Designing a nanobody against the Gemella protein KMP11_01840

A phenylalanine on one of the target's helices offers its aromatic ring to the nanobody's CDR3 loop, amid a mix of hydrophobic and polar side chains. The target is the UPF0342 protein KMP11_01840 from Gemella, possibly just one domain of it. All structures and binding outcomes here come from computational prediction, not from measurement.

Target sequence: MTNLYDKANELERALRADENYKTVEGAFEAVKENAESDKLYKEFISVQEEFMTLMNKGEQPSEEKTTKFQELQAKLLADEKVNNLIQAQQRLQITLDDINKIIYKPLEELFNKYEK

Starting nanobody: QVQLVESGGGLVQTGGSLRLSCAASGRTSSLAVMGWFRQAPGKEREFVSSISVKGGSTFYANSVKGRFTISRDNAKNTVYLQMNSLKAEDTAVYYCAAESGGGNPYLFELSFQYWGQGTQVTVSS

Folding the sequences together gives this model.
């Protein structure tokens, strides 16, 4: 007997076996094993959180913070391991967005019917 | 799948103005940030400006603050870059870029998944 939770568990297992997911796992390990890359990635996360907070408040970062942001971007592009991790995460995100589209399609169709 | 198409580039004299447009089409509902990057000949691509889709928050590189204004048309999936007081160093190919995902509106180049083909801006003295 098929039910939604059985299919959801199958999807989770498929995701864990997915090549994009495995690439992210390997990229995380590569970053963790390198002290300079690990430090850089943690800085990236911290700056990302700070800028997200400013954006949610509708605030501009200072010129000093903007300069540090641009310097960090150059470092991220130059670090092969961190660069690979960020790009792998982006590819996986596209896959997750596509899966979400499929899951929500029936609801989108119902709402479109009512709005006509 | 998102397609980004830039327009509005061209030749302009120092001190002049141009307005760039970037039209997004396709599955645009997941877009969280749109922005502009530029690449001058022989240089690496650099961030210019970005705007959040939700809330309209803007960010600018220091080199363009006060001269460039990014804006978004809420009724359309179109982002504009108004470029005033143009300088020779603004000469570059300008790329529109967009970021999607779980609401992490990164400003880092690596975070942008969708890119336009670019439009040339040439500032002559």
């Amino acid at each position: 007997m098929t039910n939604l939770y059985d299919k959801a568990n199958e999807l989770e297992r498929a995701l864990r076996a997915d090549e994009n997911y495995k690439t992210v796992e390997g990229a995380f390990e590569a970053v963790k094993e390198n002290a300079e890359s690990d430090k850089l990635y943690k800085e990236f996360i911290s700056v990302q959180e700070e800028f997200m907070t400013l954006m949610n408040k509708g605030e501009q970062p200072s010129e000093e913070k903007t300069t540090k942001f641009q310097e960090l971007q150059a470092k991220l592009l130059a670090d092969e391991k961190v660069n690979n991790l960020i790009q792998a995460q982006q590819r996986l995100q596209i896959t997750l967005d596509d899966i979400n589209k499929i899951i929500y399609k029936p609801l989108e169709e119902l709402f479109n019917k009512y709005e006509k | 799948q998102v397609q980004l198409v830039e327009s509005g580039g061209g030749l302009v004299q120092t001190g002049g103005s141009l307005r760039l447009s970037c039209a997004a089409s396709g599955r645009t509902s997941s877009l969280a940030v749109m922005g502009w990057f530029r690449q001058a000949p022989g240089k690496e691509r650099e961030f210019v400006s970005s705007i959040s889709v939700k809330g309209g928050s803007t960010f600018y590189a220091n080199s363009v603050k006060g001269r460039f204004t990014i804006s978004r048309d809420n009724a359309k999936n179109t982002v504009y870059l108004q470029m005033n007081s143009l300088k020779a160093e603004d000469t570059a190919v300008y790329y529109c870029a967009a970021e999607s995902g779980g609401g992490n509106p990164y400003l880092f180049e690596l975070s942008f998944q969708y890119w336009g083909q670019g439009t040339q801006v040439t500032v002559s003295s």

That phenylalanine is target F44. Numbering runs sequentially along each chain, without an antibody scheme. Each mutant is built on and compared with the reference, the best design so far, and its replacements are kept only where stated.

1. Problem: Does L107F, in CDR3, enhance affinity over the reference? Solution: No, predicted affinity is comparable. The leucine lies against target F51 and F69. Phenylalanine keeps both and reaches target P61 and T66, so a ring fits here, but the extra contact brings no evident benefit.

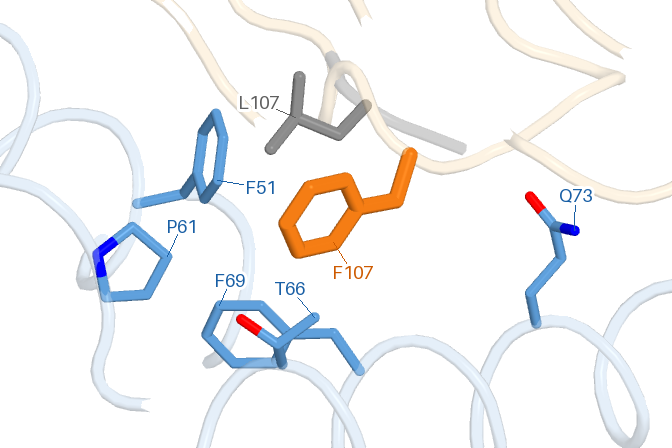
L107F near target F51, P61, T66 and F69, with the old side chain gray, the new one orange and target residues blue. Dashes in these pictures mark polar contacts in a single prediction; the discussion ignores those that don't recur across predictions.

2. Problem: What does S111Y, in CDR3, do to affinity? Solution: Nothing meaningful; predicted affinity holds steady. The serine's backbone hydrogen-bonds to target Q90. Tyrosine instead rests against target F44, I86 and Q90, and binder L110 also loses its backbone bond to Q90. Gains and losses may cancel.

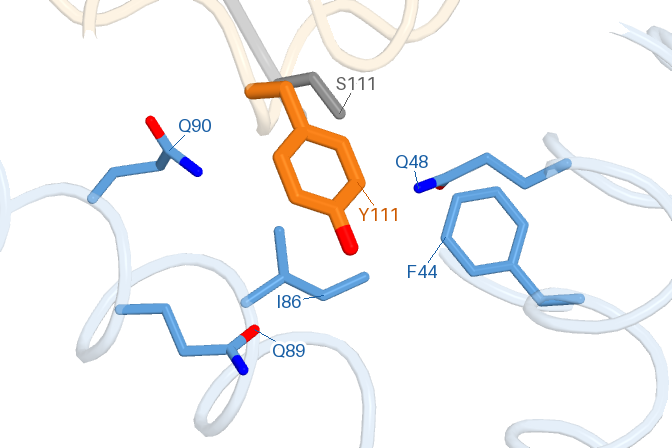
S111Y with target F44, I86 and Q90.

3. Problem: Would S111L hurt how the binder sticks to the target? Solution: No, it is predicted to help. Leucine gives up the same backbone bonds and settles against target F44 and Q90, while binder F59 shifts from target M55 toward F51 and T66. Tyrosine also reached F44, so the smaller, nonpolar leucine may simply fit more comfortably. This mutant becomes the reference.

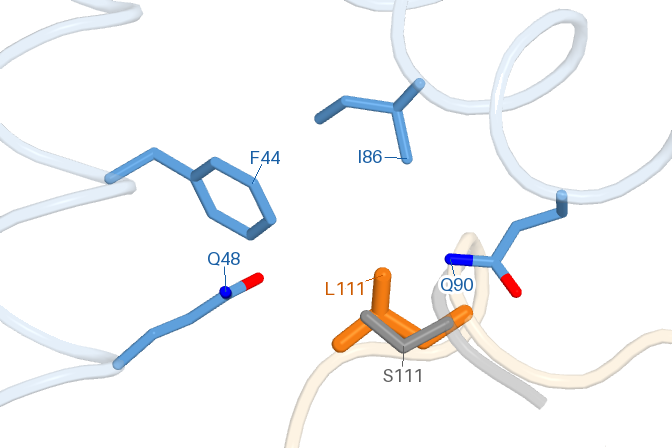
S111L with target F44, Q48, I86 and Q90.

4. Problem: Would L107I make binding worse or better? Solution: Worse, by prediction. Leucine spans target F51 and F69, whereas isoleucine, which branches closer to the backbone, touches only F69. Losing F51 plausibly accounts for the cost in this particular design.

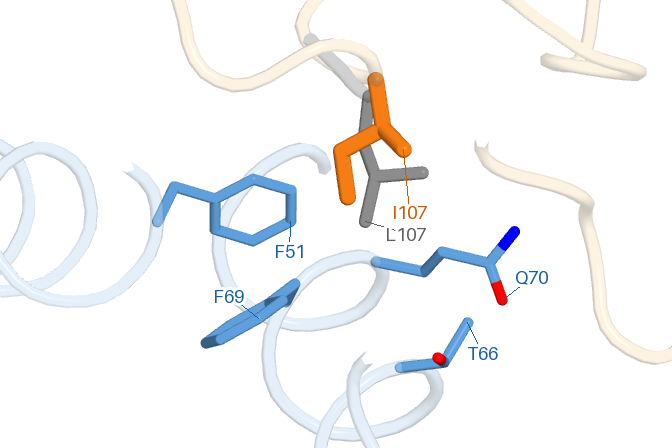
L107I with target F51, F69 and Q70.

5. Problem: Does S29L, in CDR1, enhance affinity? Solution: No, predicted affinity is greatly diminished. The serine only grazes target K101, and with leucine the binder cannot be placed reliably. So faint a contact does not explain the result; a disturbed CDR1 shape is one possibility.

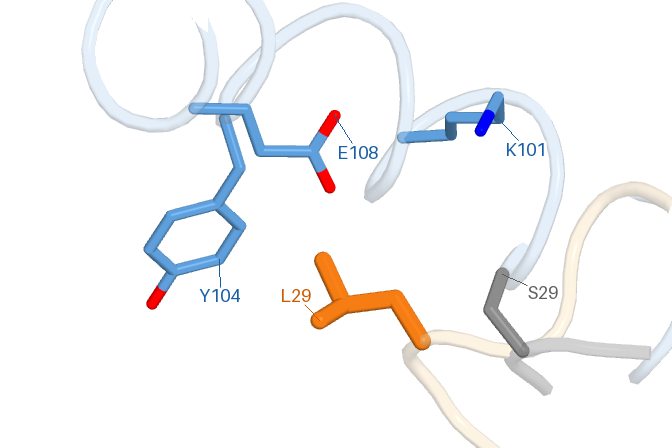
S29L with target K101, Y104 and E108.

6. Problem: What does Q113W, in CDR3, do to affinity? Solution: It lowers predicted affinity sharply. Glutamine hydrogen-bonds to the backbone of target Q90 and lies along Q90 and I94. The mutant has no dependable binding arrangement, perhaps because a bulky indole cannot reproduce that slender, polar fit.

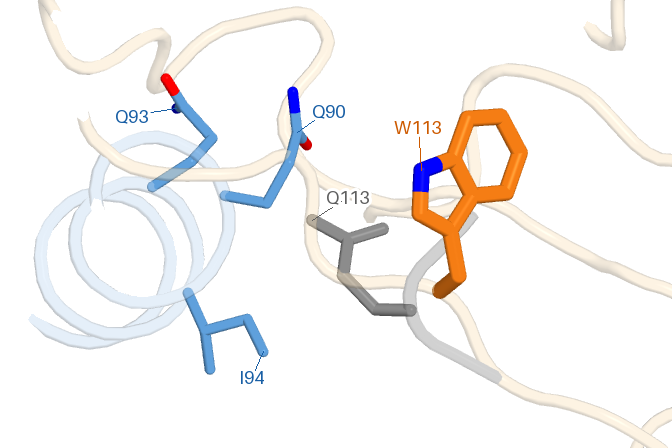
Q113W, overlaid on the reference's pose, with target Q90, Q93 and I94.

7. Problem: Would the CDR3 replacements N104F, L111S and Q113R together hurt binding? Solution: Yes, they are predicted to hurt badly. In the reference, N104 touches target M52, L111 covers target F44, and Q113 bonds to target Q90. No trustworthy complex emerges for the mutant. Undoing the helpful leucine probably contributes, but the effects cannot be separated.

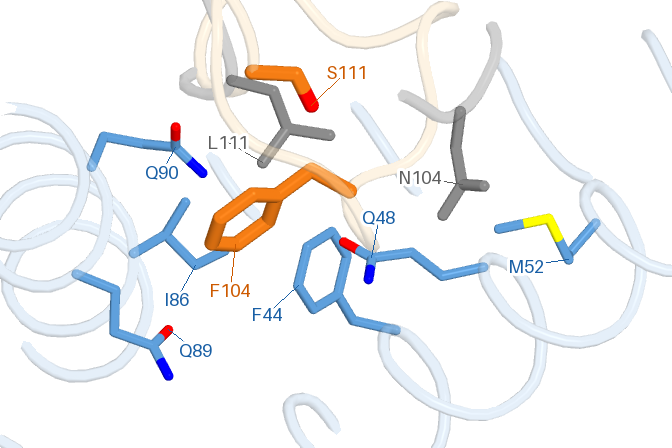
N104F and L111S, overlaid on the reference's pose, with target F44, M52 and Q90.

8. Problem: Would P105A, in CDR3, make binding worse or better? Solution: Much better, by prediction. Proline touches target M55, while alanine has no lasting contact. Binder F59 now meets target M55 and Q60 and leaves T66. These shifts hardly explain so large a gain; removing proline's backbone constraint may let the loop settle more favorably. This mutant is the new reference.

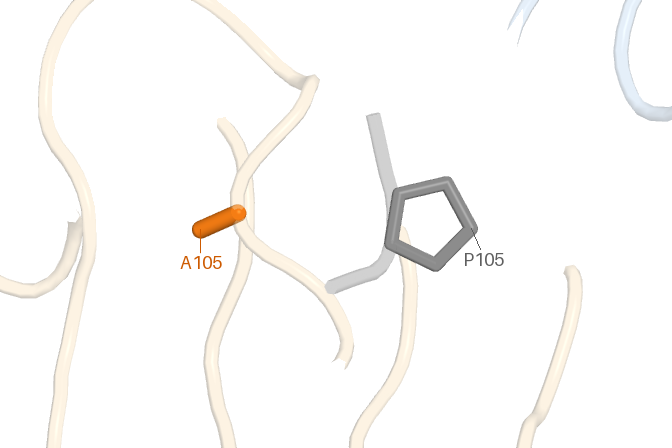
P105A, with the old binder overlaid on the new pose and no target residue near enough to draw.

9. Problem: Does combining F59Y in CDR2 with E109F and L111S in CDR3 enhance affinity? Solution: No, predicted affinity is far lower. Binder F59 had covered target F51, M55, Q60 and P61; E109 had touched target L77 and bonded through its backbone to Q73; L111 had covered target F44. The mutant's position is uncertain, so no single replacement can be blamed.

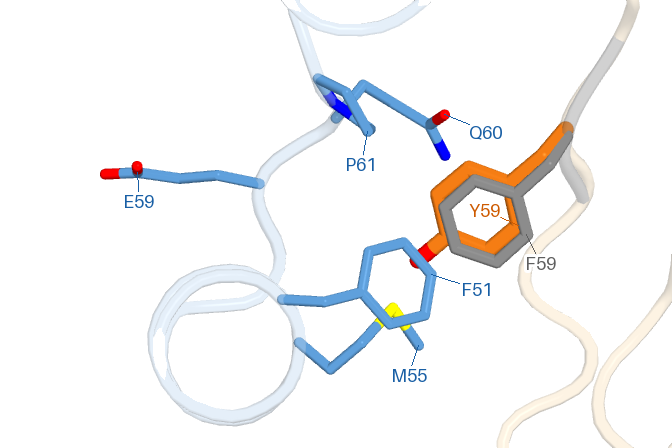
F59Y, overlaid on the reference's pose, with target F51, M55, Q60 and P61.

10. Problem: What do L107F, L110F and L111F together do to affinity? Solution: They lower it steeply in the prediction. Binder F107 adds target F51 and F111 adds target I86, but F110 loses target N83 and Q87, which leucine reached. Binder F108 also slips away from target V47 and L72. So many neighboring rings may crowd the loop, although hydrophobic character is preserved.

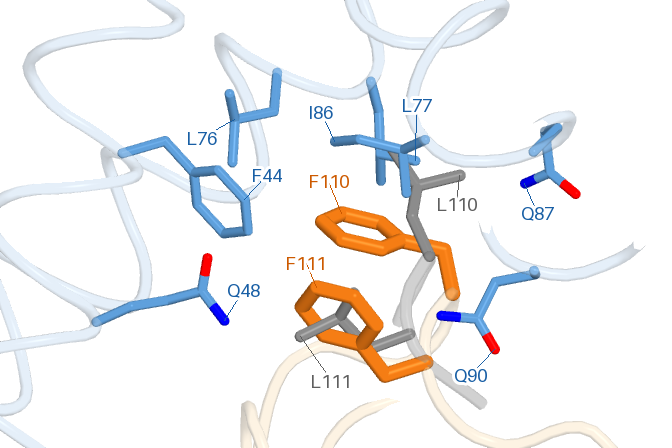
L110F and L111F with target F44, L76, L77, I86 and Q90.

11. Problem: Would S52N in CDR2, with L107I and F112Y in CDR3, hurt binding? Solution: No, the combination is predicted to help. N52 just brushes target M55, I107 adds target Q70 to F69, and position 112 makes no regular contact before or after. Elsewhere, binder S30, F108 and Y114 gain target D97, F69 and I94 respectively, and binder R27 is no longer close to the like charge of target K101. Credit cannot be assigned. Isoleucine may cost less than in mutant 4 because L107 has already left target F51. All three replacements enter the reference.

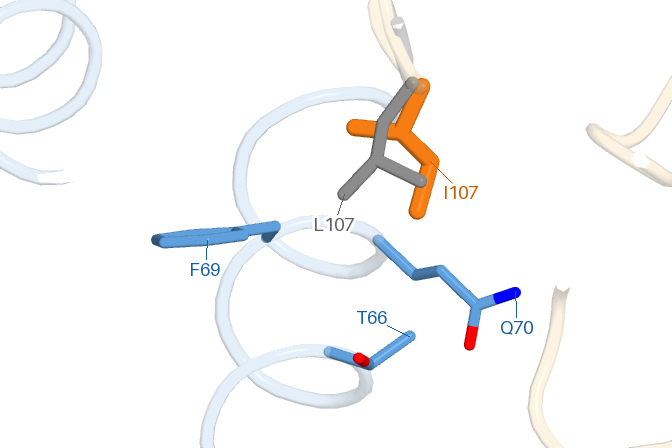
L107I with target T66, F69 and Q70.

12. Problem: Would the CDR3 replacements F108L, L110N and Q113M make binding worse or better? Solution: Far worse, by prediction. Binder F108 nestles among target F44, V47, F69, L72, Q73 and L76, and L110 against target L76, L77 and I86. The mutant shrinks the first, makes the second polar and removes Q113's hydrogen-bonding amide. It finds no reliable placement, and any of these could be responsible.

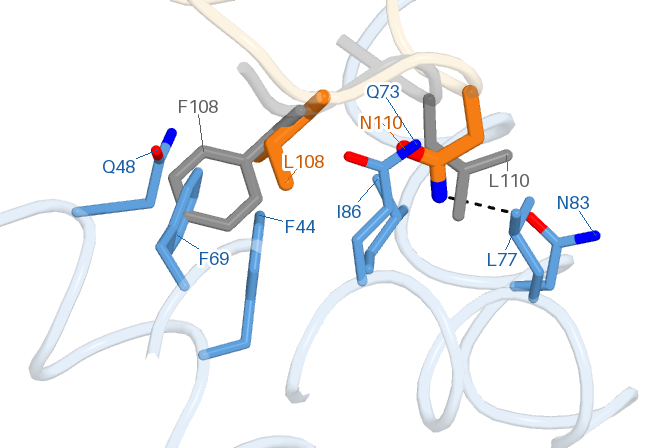
F108L and L110N with target F44, F69, Q73, L77 and I86.

13. Problem: Does F59V enhance affinity? Solution: No, predicted affinity is diminished. Valine keeps target F51, M55 and P61 but loses Q60, and binder Y106 leaves target F69. Binder T58, Y106 and I107 gain contacts that evidently do not compensate. A broad ring probably covers this patch better than a short branch.

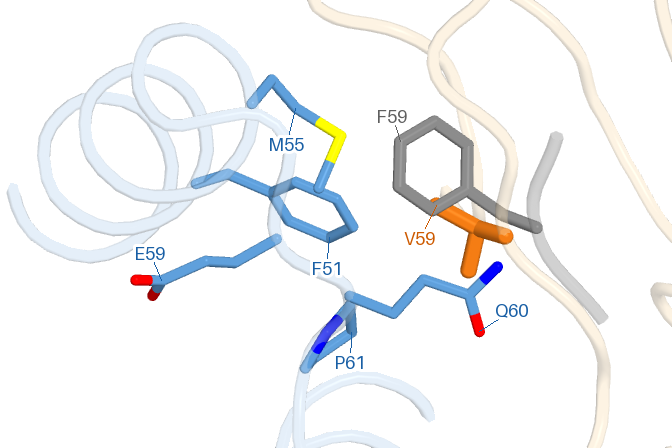
F59V with target F51, M55, Q60 and P61.

14. Problem: What does I107Y do to affinity? Solution: It lowers the predicted affinity. Tyrosine keeps target F69 and trades Q70 for F51, P61 and T66, much like the phenylalanine of mutant 1. Binder Y106, however, moves from target F69 to M55, while binder S30 and N104 lose target D97 and M52. The ring may be displacing its neighbors.

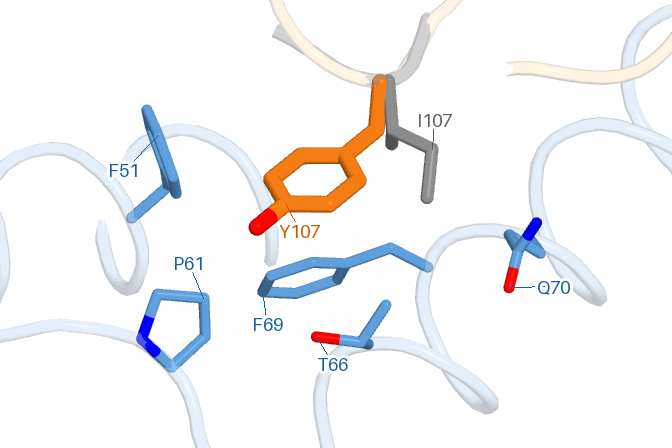
I107Y with target F51, P61, T66, F69 and Q70.

15. Problem: Would L110Y hurt binding? Solution: Yes, it is predicted to hurt greatly. Tyrosine retains target L76, L77 and I86 but exchanges N83 and Q87 for F44 and Q73. Farther off, binder R27 switches its salt bridge from target D98 to E108, and binder S30 loses target D97. Phenylalanine also lost N83 and Q87, suggesting that this site suits leucine's shape better than a flat ring.

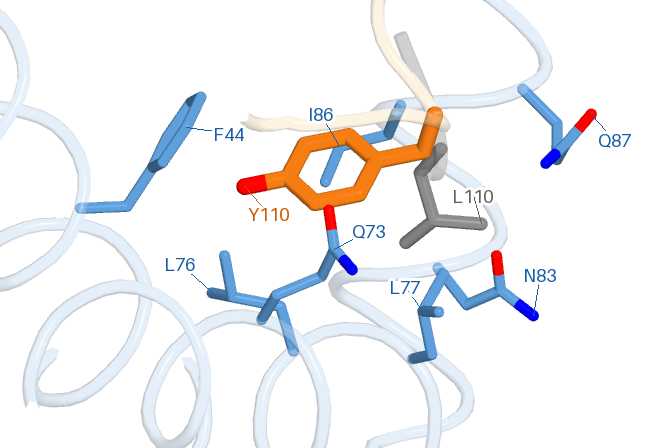
L110Y with target F44, Q73, L76, L77, N83, I86 and Q87.

16. Problem: Would G103R, in CDR3, make binding worse or better? Solution: Neither, by prediction. Glycine only skims target M55, whereas arginine hydrogen-bonds to target Q48, Q89 and Q90. Those bonds may merely repay the cost of immobilizing a long side chain and displacing water.

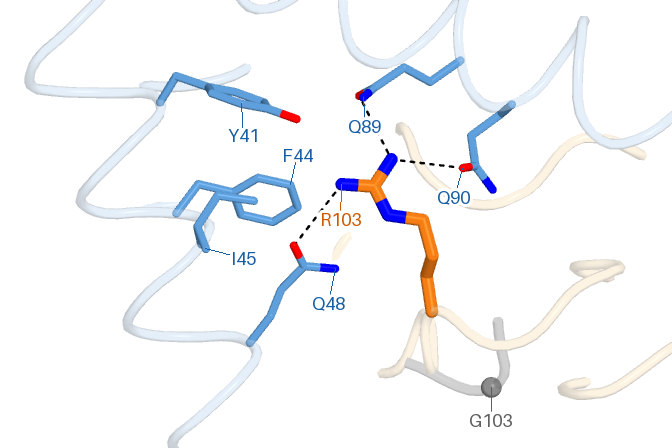
G103R, with the old binder overlaid on the new pose, beside target Q48, Q89 and Q90.

17. Problem: Does combining S30Y in CDR1 with Y106E and Q113N in CDR3 enhance affinity? Solution: No, predicted affinity drops sharply. Position 30 still touches target D97. Glutamate at 106 keeps target F51 but loses F69 and the hydrogen bond to T66, putting a charge beside a hydrophobic surface. The shorter N113 keeps target I94 but loses Q90. Both losses are plausible causes, though neither is isolated.

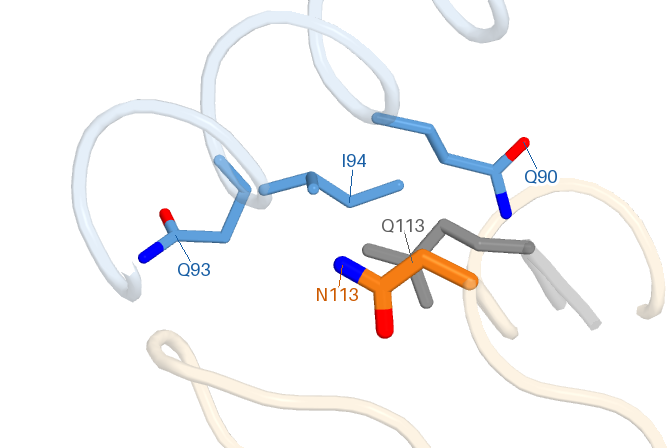
Q113N with target Q90, Q93 and I94.

18. Problem: What do G103A, L111S and Q113R together do to affinity? Solution: They lower it greatly in the prediction. Binder G103 had little contact to lose, but L111 and Q113 held target F44, Q90 and I94. The mutant cannot be positioned with confidence. Mutant 7 shares L111S and Q113R, which casts suspicion on that pair without proving it.

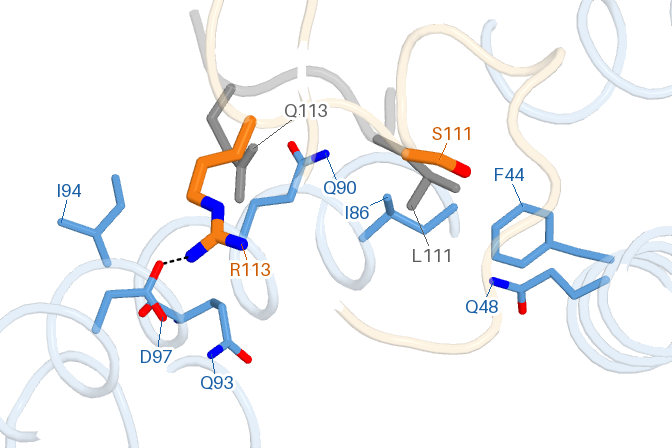
Q113R and L111S, overlaid on the reference's pose, with target F44, Q90 and I94.

The best design overall is mutant 11, carrying S52N, P105A, L107I, S111L and F112Y. It is predicted to bind far better than the starting nanobody, with a confidently modelled interface.

Final sequence: QVQLVESGGGLVQTGGSLRLSCAASGRTSSLAVMGWFRQAPGKEREFVSSINVKGGSTFYANSVKGRFTISRDNAKNTVYLQMNSLKAEDTAVYYCAAESGGGNAYIFELLYQYWGQGTQVTVSS

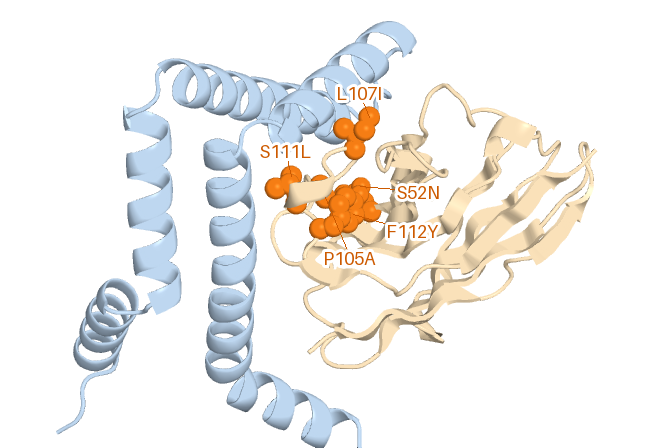
The whole final complex, with the target pale blue, the binder pale orange and side chains that differ from the start as orange spheres.

The predictions favor a hydrophobic CDR3 fitted closely to the target's helices. Binder F108 sits among target F44, F69 and L76, although it is never replaced alone. Leucine is favored at binder 110, against target L76, L77 and I86, and at 111, against target F44 and Q90. Binder 59 prefers phenylalanine to valine over target F51, M55 and P61, with binder Y106 nearby on target F51 and F69. Alanine is strongly favored over proline at 105, while the choice between leucine and isoleucine at 107 appears to depend on context.

Around this core, the predictions favor keeping binder Q113, which bonds to the backbone of target Q90, and the small serine at binder 29. They argue against tyrosine at 110, tryptophan at 113 and several new rings at once. Extra bulk at 107 and extra hydrogen bonds from 103 bring no predicted gain, so fit appears to matter more to this target than added contact.